Side-chain swaps in a minibinder for a YbgC/FadM thioesterase

The target is a YbgC/FadM family acyl-CoA thioesterase from Chloroflexota.

Target sequence: MGPSGAGTDQKRVVETTLRVRYAETDAMGVVYHANYFVWFEVGRGDWFRAFGQDYGEWEALGFFLPVSEAHARFHAPARYADTITVRTWIEEARSRSVTLGYEALDTDSQKRLASGWTKHICMDSEGQACRLPGDMQELLEQA

Starting binder: HADDRRSRARLLRALRRFLLFLLLLLRKKGPPPGDEYEISVKFFEDDNGNFKLRVTDDRGDTTVYTINADSDEEELEVER

Computed backbone of the complex, before any changes:
Amino acid sequence: MGPSGAGTDQKRVVETTLRVRYAETDAMGVVYHANYFVWFEVGRGDWFRAFGQDYGEWEALGFFLPVSEAHARFHAPARYADTITVRTWIEEARSRSVTLGYEALDTDSQKRLASGWTKHICMDSEGQACRLPGDMQELLEQA
Amino acid sequence: HADDRRSRARLLRALRRFLLFLLLLLRKKGPPPGDEYEISVKFFEDDNGNFKLRVTDDRGDTTVYTINADSDEEELEVER
């Protein structure tokens, strides 16, 4: 369910499905923790595509949302060939920053594998912190 | 002024590489354990203008790394 706030907790949640690649795993077939942040990034891109503009279109206009802070809790391992569902939502939006929340589940069992968040600071092409563009701010307020 | 503009451009470049630095750091620390594990990472600039990553885990360890934002090479230096 899209823009009507049909998420788990009155939030707009986007689900992204991924399959674990061999390169994401160690010698025992277990996913390295850092790869969850890559999966979160995919989910983040899908969130913006679902409810607004592709994230790259903002960058073409000179607005960047680099990650300034990240947090993850890893509840259970993922292994090669698993199918993963990443749930992504907006946790909090401020005038110059946004925090996204994430959850990674095993698609088949629905077991919780990881949870986390990333905080992003809006910056222009010269590296100065700036306000979120007005239409992005409106999008995030509807989340 | 040119020094301020160059410093801010370096900050943007370093922040855009944040995920890459995280990937390099976590792979060097080895594979995940089988148990629950928590990690927090914060990018910041210290009072001297140096770009840093602070990594904290649930085992009580906090490590601060210095990022060379002026290099095309990914370099991290441990301070503690």
């Amino acid at each position: 369910m899209g823009p009507s706030g049909a998420g788990t907790d009155q939030k707009r949640v986007v689900e992204t499905t991924l399959r674990v690649r061999y390169a994401e795993t160690d010698a025992m077939g277990v996913v390295y923790h850092a790869n969850y942040f890559v999966w979160f990034e995919v989910g983040r891109g899908d969130w913006f595509r679902a409810f607004g503009q592709d994230y790259g279109e903002w960058e073409a206009l000179g607005f960047f949302l680099p990650v300034s802070e990240a947090h993850a809790r890893f509840h259970a391992p993922a292994r090669y060939a698993d199918t993963i569902t990443v749930r992504t939502w907006i946790e909090e939006a401020r005038s110059r920053s946004v925090t996204l929340g994430y959850e990674a589940l095993d698609t088949d069992s629905q077991k919780r594998l990881a949870s986390g968040w990333t905080k992003h600071i809006c910056m222009d092409s010269e590296g100065q912190a700036c306000r979120l563009p007005g239409d992005m701010q409106e999008l995030l307020e509807q989340a | 002024h040119a020094d301020d503009r160059r410093s801010r451009a370096r900050l943007l470049r370093a922040l855009r590489r944040f995920l890459l630095f995280l990937l390099l750091l976590l792979r060097k620390k080895g594979p995940p354990p089988g148990d629950e594990y928590e990690i927090s990472v914060k990018f910041f600039e210290d009072d001297n203008g140096n770009f840093k990553l602070r990594v904290t885990d649930d085992r009580g360890d906090t490590t601060v790394y210095t990022i060379n934002a002026d290099s095309d090479e990914e370099e991290l230096e441990v301070e503690r």

All structures and outcomes here are computed predictions, not laboratory measurements.

What happens when the binder's Pro32 goes to His and its Val41 to Arg? Pro32, in a loop, rests against target His33, while Val41, in the first strand, makes a backbone hydrogen bond with target Ala70.

Result: The variant is far less likely to bind, by the model, and has no reliable pose. A long, charged arginine may fit poorly where the strands pair, though either swap could be responsible. The starting design remains the reference, the best so far.

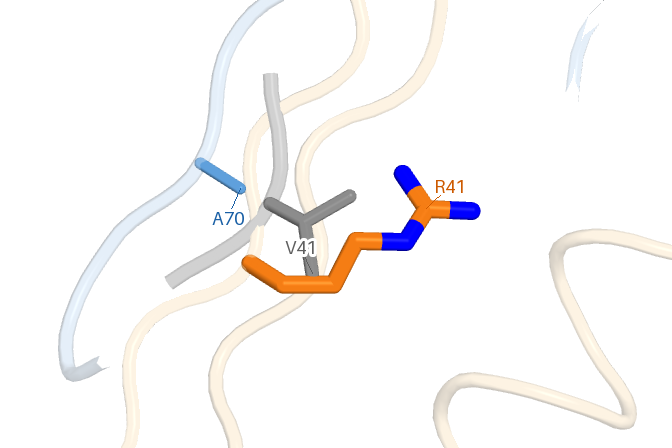
Val41 to Arg beside target Ala70, with the old side chain gray, the new one orange and target residues blue. Here and below, any dashes link polar atoms that lie close in one sampled model; the text counts only contacts that most of the models share.

How about Leu11 to Arg and Leu15 to Met, in the binder's first helix? Both leucines touch target Met123, and Leu15 also reaches target Pro66 and Ser68.

Result: Computed binding goes up, and this variant becomes the reference. Met15 keeps the leucine's partners, while Arg11 only grazes Met123. Elsewhere, binder Leu12 gains target Pro66, binder Leu19 gains target Val38, and binder Glu36 forms a salt bridge with target Arg73. Flexible methionine may let the helix settle better.

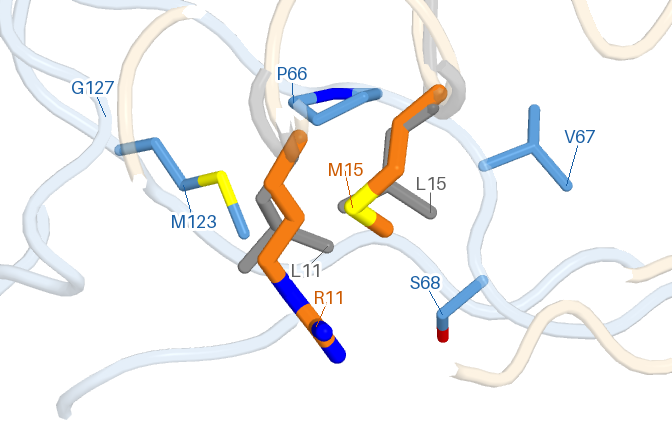
Leu15 to Met and Leu11 to Arg near target Pro66, Ser68 and Met123.

What do Arg5 to Asn, Pro31 to Tyr and Glu36 to Ile do? Helix residue Arg5 brushes target Glu126. In the loop, Pro31 touches target Val30, and Glu36 pairs with target Arg73 and hydrogen-bonds to target His75.

Result: Computed binding holds about level, so the reference stays. Ile36 gives up those polar bonds, and all the new side chains touch the target only lightly. A new backbone hydrogen bond between binder Ala9 and target Glu126 may compensate, or the lost bonds may matter little.

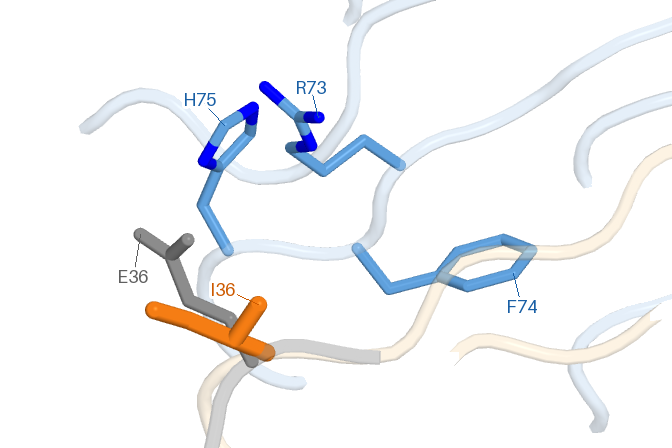
Glu36 to Ile near target Arg73, Phe74 and His75.

How does the binder take Leu22 to Ala, Leu23 to Arg and Glu36 to Gln? In the helix, Leu22 lies against target Phe37, and Leu23 against target Ala34 and Val38. Glu36 engages target Arg73 and His75.

Result: The modelled interaction gets weaker. Ala22 no longer reaches Phe37, and both Arg23 and binder Leu19 lose Val38. Gln36 keeps His75 but not the salt bridge. Since the previous variant lost that bridge without clear cost, thinner hydrophobic packing is the likelier cause.

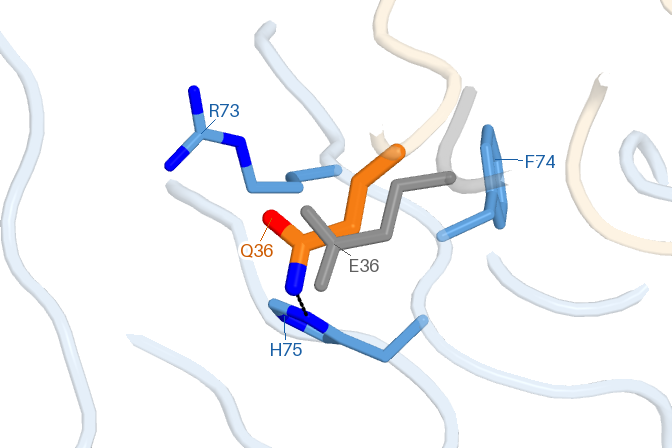
Glu36 to Gln near target Arg73 and His75.

What about Ala9 to Pro, Phe18 to Leu and Ile39 to Pro? In the helix, Ala9 skims target Glu126 and Phe18 covers target Val67 and Ala70. Strand residue Ile39 touches target Phe37 and Phe74, with backbone hydrogen bonds to target His71 and Ala72.

Result: The swaps are predicted to destabilize the complex severely, leaving no trustworthy pose. Proline lacks a backbone amide hydrogen, so it could disrupt both helix and strand pairing. The smaller Leu18 cannot be judged separately.

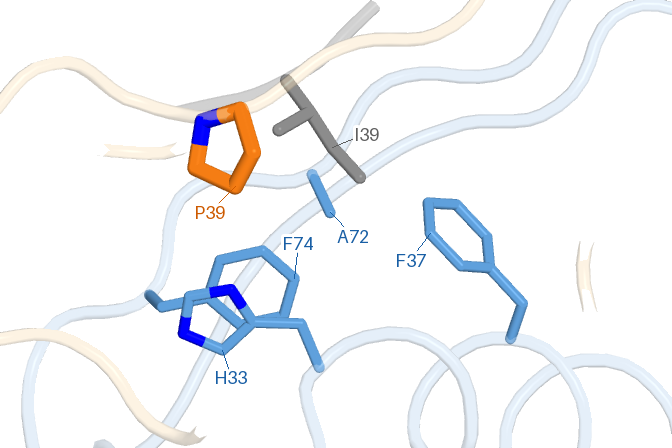
Ile39 to Pro, overlaid on the reference pose, with target Phe37, Ala72 and Phe74.

Where do Lys29 to Glu, Ser40 to Ala and Phe43 to Ile lead? Lys29, at the helix end, brushes target Tyr32 and His33. Along the strand, Ser40 hydrogen-bonds to target His71, and Phe43 meets target Ser68 through backbone and side chain.

Result: Computed binding goes down. Glu29 has no lasting contact, Ala40 touches His71 without the hydrogen bond, and Ile43 keeps both links to Ser68. Losing the serine hydroxyl may contribute, as may binder Leu19 slipping off target Val38.

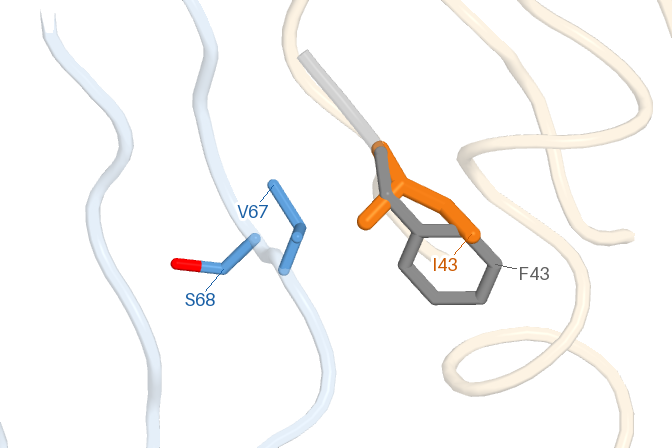
Phe43 to Ile beside target Val67 and Ser68.

What follows from Leu23 to Asp, Tyr37 to Ile and Ile39 to Val? Leu23 touches target Ala34 and Val38. Strand residue Tyr37 lies against target His33 and Phe74, pairing with the latter's backbone, and Ile39 contacts target Phe37, His71, Ala72 and Phe74.

Result: This variant is less likely to bind, by the model. Asp23 hardly reaches Ala34, Ile37 keeps only its backbone bond, and Val39 loses the bond to His71. Again a charge at position 23 accompanies a loss, suggesting that this hydrophobic patch prefers leucine.

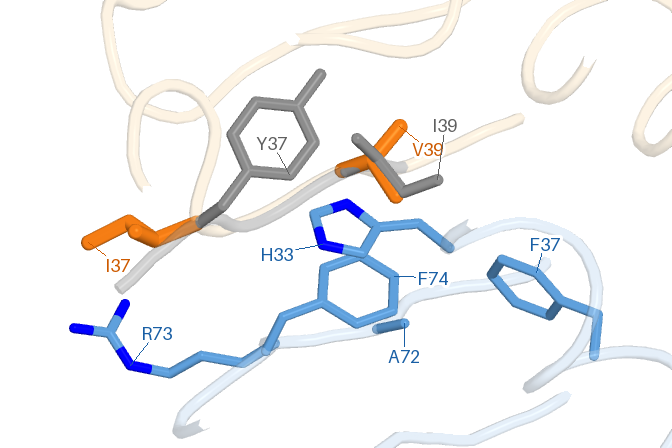
Ile39 to Val and Tyr37 to Ile near target His33, Phe37, Ala72 and Phe74.

Do Leu26 to Phe and Pro33 to Ala change anything? Leu26, late in the helix, touches target Ala34, while loop residue Pro33 has no consistent partner.

Result: The modelled interaction is essentially unchanged, and neither swap is kept. Phe26 still touches Ala34 and Ala33 remains free, although binder Lys29 gains a backbone bond to target His33. The larger ring seems to find nothing extra to cover.

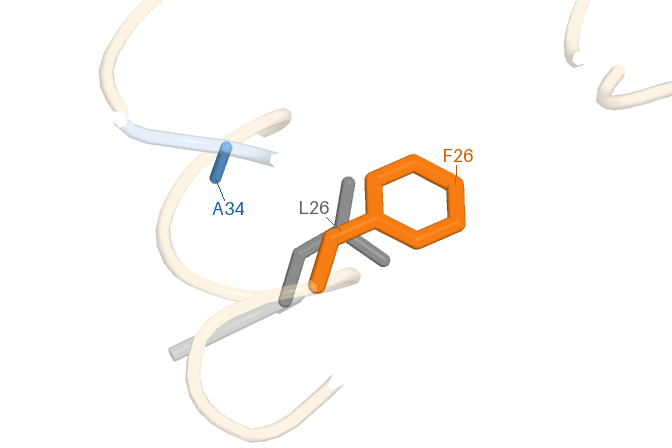
Leu26 to Phe beside target Ala34.

What comes of Arg11 to Tyr, Leu22 to Phe and Glu38 to Gly? Arg11 grazes target Met123 and Leu22 touches target Phe37. Strand residue Glu38 hydrogen-bonds to target His71 and forms a salt bridge with target Arg73.

Result: The modelled interaction weakens. Tyr11 sits against Met123 and Phe22 against Phe37, but Gly38 loses both polar bonds. Helix contacts also shuffle, with binder Phe18 leaving target Ala70 and binder Leu19 leaving Phe37. Glycine probably costs both charge pairing and strand rigidity.

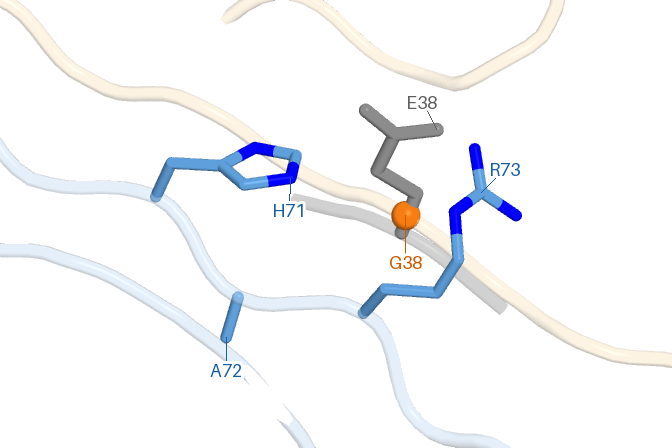
Glu38 to Gly near target His71, Ala72 and Arg73.

And Leu26 to Asn with Lys42 to Tyr? Leu26 touches target Ala34, and strand residue Lys42 lies against target Glu69.

Result: Computed binding stays about the same, as does the reference. Asn26 hydrogen-bonds to target Asn35 and the Ala34 backbone and reaches target Tyr32, while Tyr42 keeps Glu69. The new bonds may merely repay the cost of taking polar groups out of water.

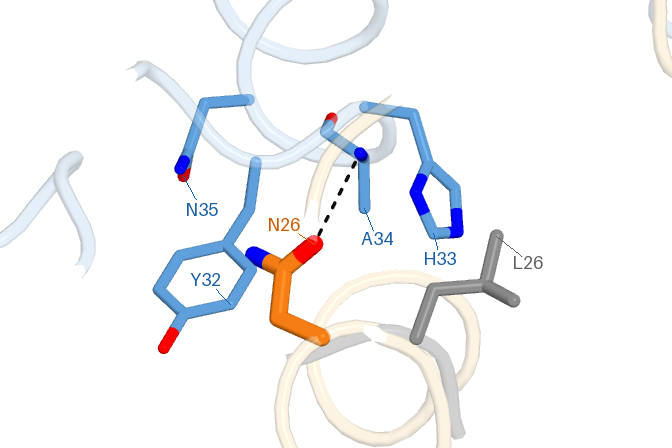
Leu26 to Asn among target Tyr32, Ala34 and Asn35.

What is the effect of Arg6 to Glu, Ala9 to Lys and Leu76 to Arg? Ala9 skims target Glu126. Neither Arg6, early in the helix, nor Leu76, near the binder's far end, has a steady partner.

Result: These swaps are predicted to stabilize the complex, and all enter the reference. Lys9 forms a salt bridge with Glu126, while Glu6 and Arg76 stay clear of the target. The new charge pair is the most visible explanation, though it is not tested alone.

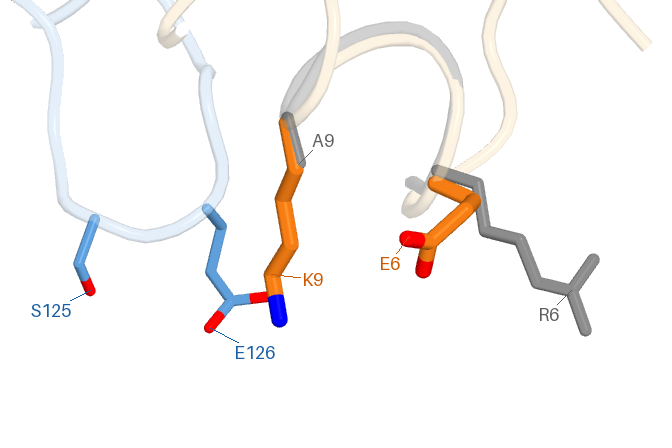
Ala9 to Lys and Arg6 to Glu, with target Ser125 and Glu126.

How do Pro31 to Ile, Pro33 to Ala and Tyr37 to Ile play out? Pro31 now brushes target His33, Pro33 has no steady contact, and Tyr37 touches target His33 and Phe74.

Result: The variant is more likely to bind, by the model, and becomes the reference. Ile31 and Ile37 both rest against His33, and Ile37 keeps the backbone bond to Phe74. Ala33 meets target Asp26, Val30 and Tyr32. Binder Arg27 gains Tyr32 and binder Asp35 bonds to His33, though binder Glu36 loses its salt bridge. Ala33 and Ile37 each appeared earlier without a gain, so the benefit may depend on reshaping the loop as a whole.

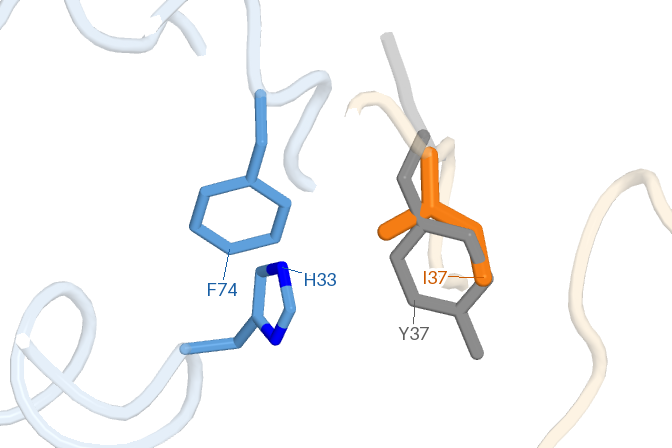
Tyr37 to Ile beside target His33 and Phe74.

What if the strand receives Ile39 to Val, Ser40 to Thr and Phe43 to His? Ile39 touches target His33 and Phe74 and pairs with target Ala72. Ser40 bonds to target His71, and Phe43 to target Ser68.

Result: Computed binding drops sharply, with no dependable pose. The first two swaps are conservative, and the earlier contacts do not explain so large a fall. Small disturbances along the strand may add up.

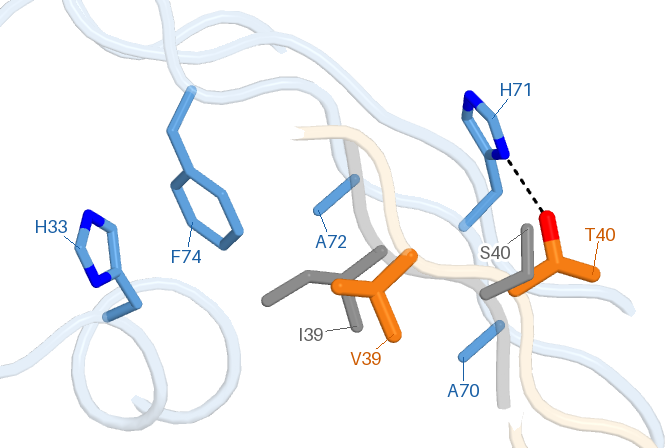
Ile39 to Val and Ser40 to Thr near target His71, Ala72 and Phe74.

What about Leu19 to Val, Leu26 to Phe and Glu36 to Arg? Mid-helix Leu19 spans target Phe37, Val38 and Glu41. Leu26 touches target Ala34 and Phe37, and Glu36 touches target His75.

Result: The modelled interaction gets much weaker. Val19 only grazes Val38 and Glu41, Phe26 keeps just Ala34, and Arg36 puts positive charge near target Arg73. Binder Ala33 also loses its partners. Phe26 was tolerated earlier, so the shortened Val19 and charge repulsion are the stronger suspects.

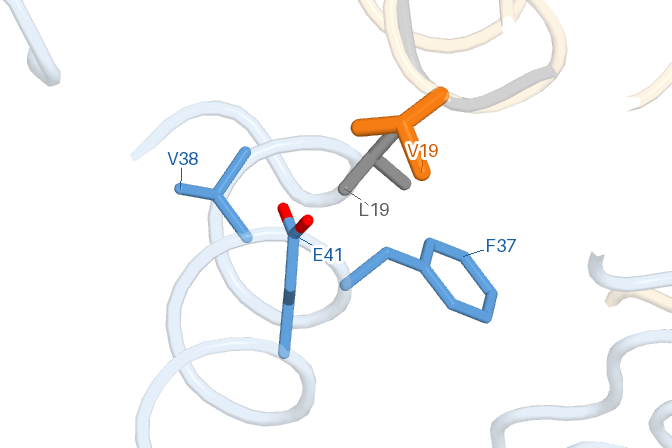
Leu19 to Val near target Phe37, Val38 and Glu41.

How does the helix respond to Arg16 to Gln, Leu22 to Thr and Leu26 to Gln? Arg16 forms a salt bridge with target Glu59 and lies against target Phe64. Both leucines touch target Phe37, and Leu26 also meets target Ala34.

Result: The variant is much less likely to bind, by the model, and finds no convincing pose. Position 26 has accepted a polar residue before, which points toward the lost charge at 16 or reduced hydrophobic bulk at 22.

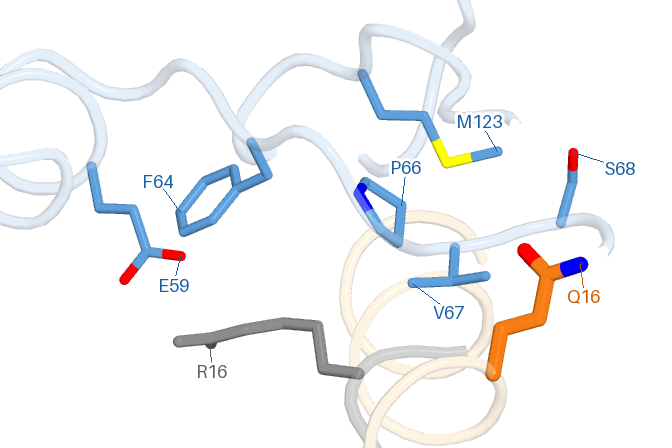
Arg16 to Gln, overlaid on the reference pose, near target Glu59 and Phe64.

What do Met15 to Val, Arg16 to Leu and Glu38 to Lys bring? Met15 touches target Pro66, Ser68 and Met123. Arg16 pairs with target Glu59, and Glu38 with target Arg73 and His71.

Result: The swaps are predicted to destabilize the complex greatly, and no pose is credible. Valine is shorter and less suited to a helix, leucine cannot form a salt bridge, and lysine would face Arg73 with like charge. Any of these could contribute.

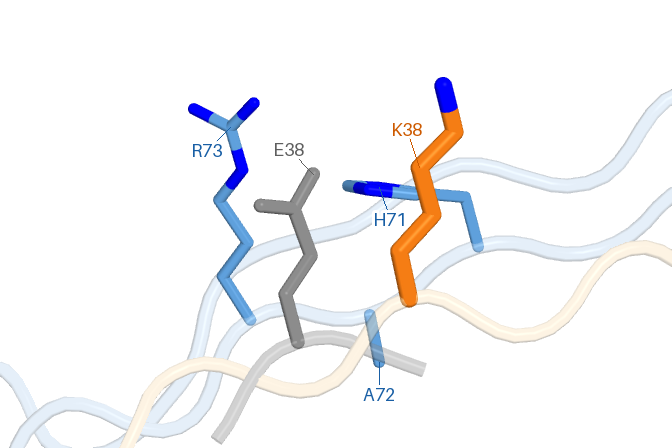
Glu38 to Lys near target His71, Ala72 and Arg73.

The best design overall is the reference completed by the Ile31, Ala33 and Ile37 variant, which also carries Glu6, Lys9, Arg11, Met15 and Arg76. Its interface is confidently modelled, and its computed binding is far above the starting design's.

Final binder: HADDRESRKRRLRAMRRFLLFLLLLLRKKGIPAGDEIEISVKFFEDDNGNFKLRVTDDRGDTTVYTINADSDEEEREVER

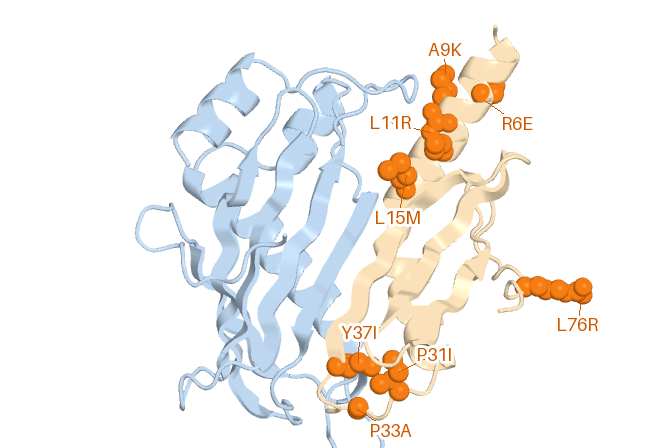
The final complex, with the target pale blue, the binder pale orange and side chains that differ from the start as orange spheres.

For this target, the predictions favor a hydrophobic helix face alongside a paired strand. Binder Leu12, Met15 and Phe18 cover the patch around target Phe64, Pro66, Val67 and Met123, while Leu19, Leu22 and Leu23 cover target Ala34, Phe37 and Val38. The binder's strand, from 37 to 43, pairs with the backbone of target Ser68, Ala70, Ala72 and Phe74, and does best with Ile39, Ser40, Val41 and Phe43 intact.

Around that core, the model prefers complementary charges: binder Arg5 and Lys9 for target Glu126, binder Arg16 for target Glu59, and binder Glu38 for target Arg73. Isoleucines at binder 31 and 37, with alanine at 33, suit the region around target Tyr32 and His33. Binder positions 26 and 42 look more permissive.

Because swaps always come in groups, the warnings are inferences. The predictions argue against prolines within the binder's helix or strand, smaller or charged replacements for leucines 19, 22 and 23, removing the charge at 16 or 38, and placing positive charge near target Arg73.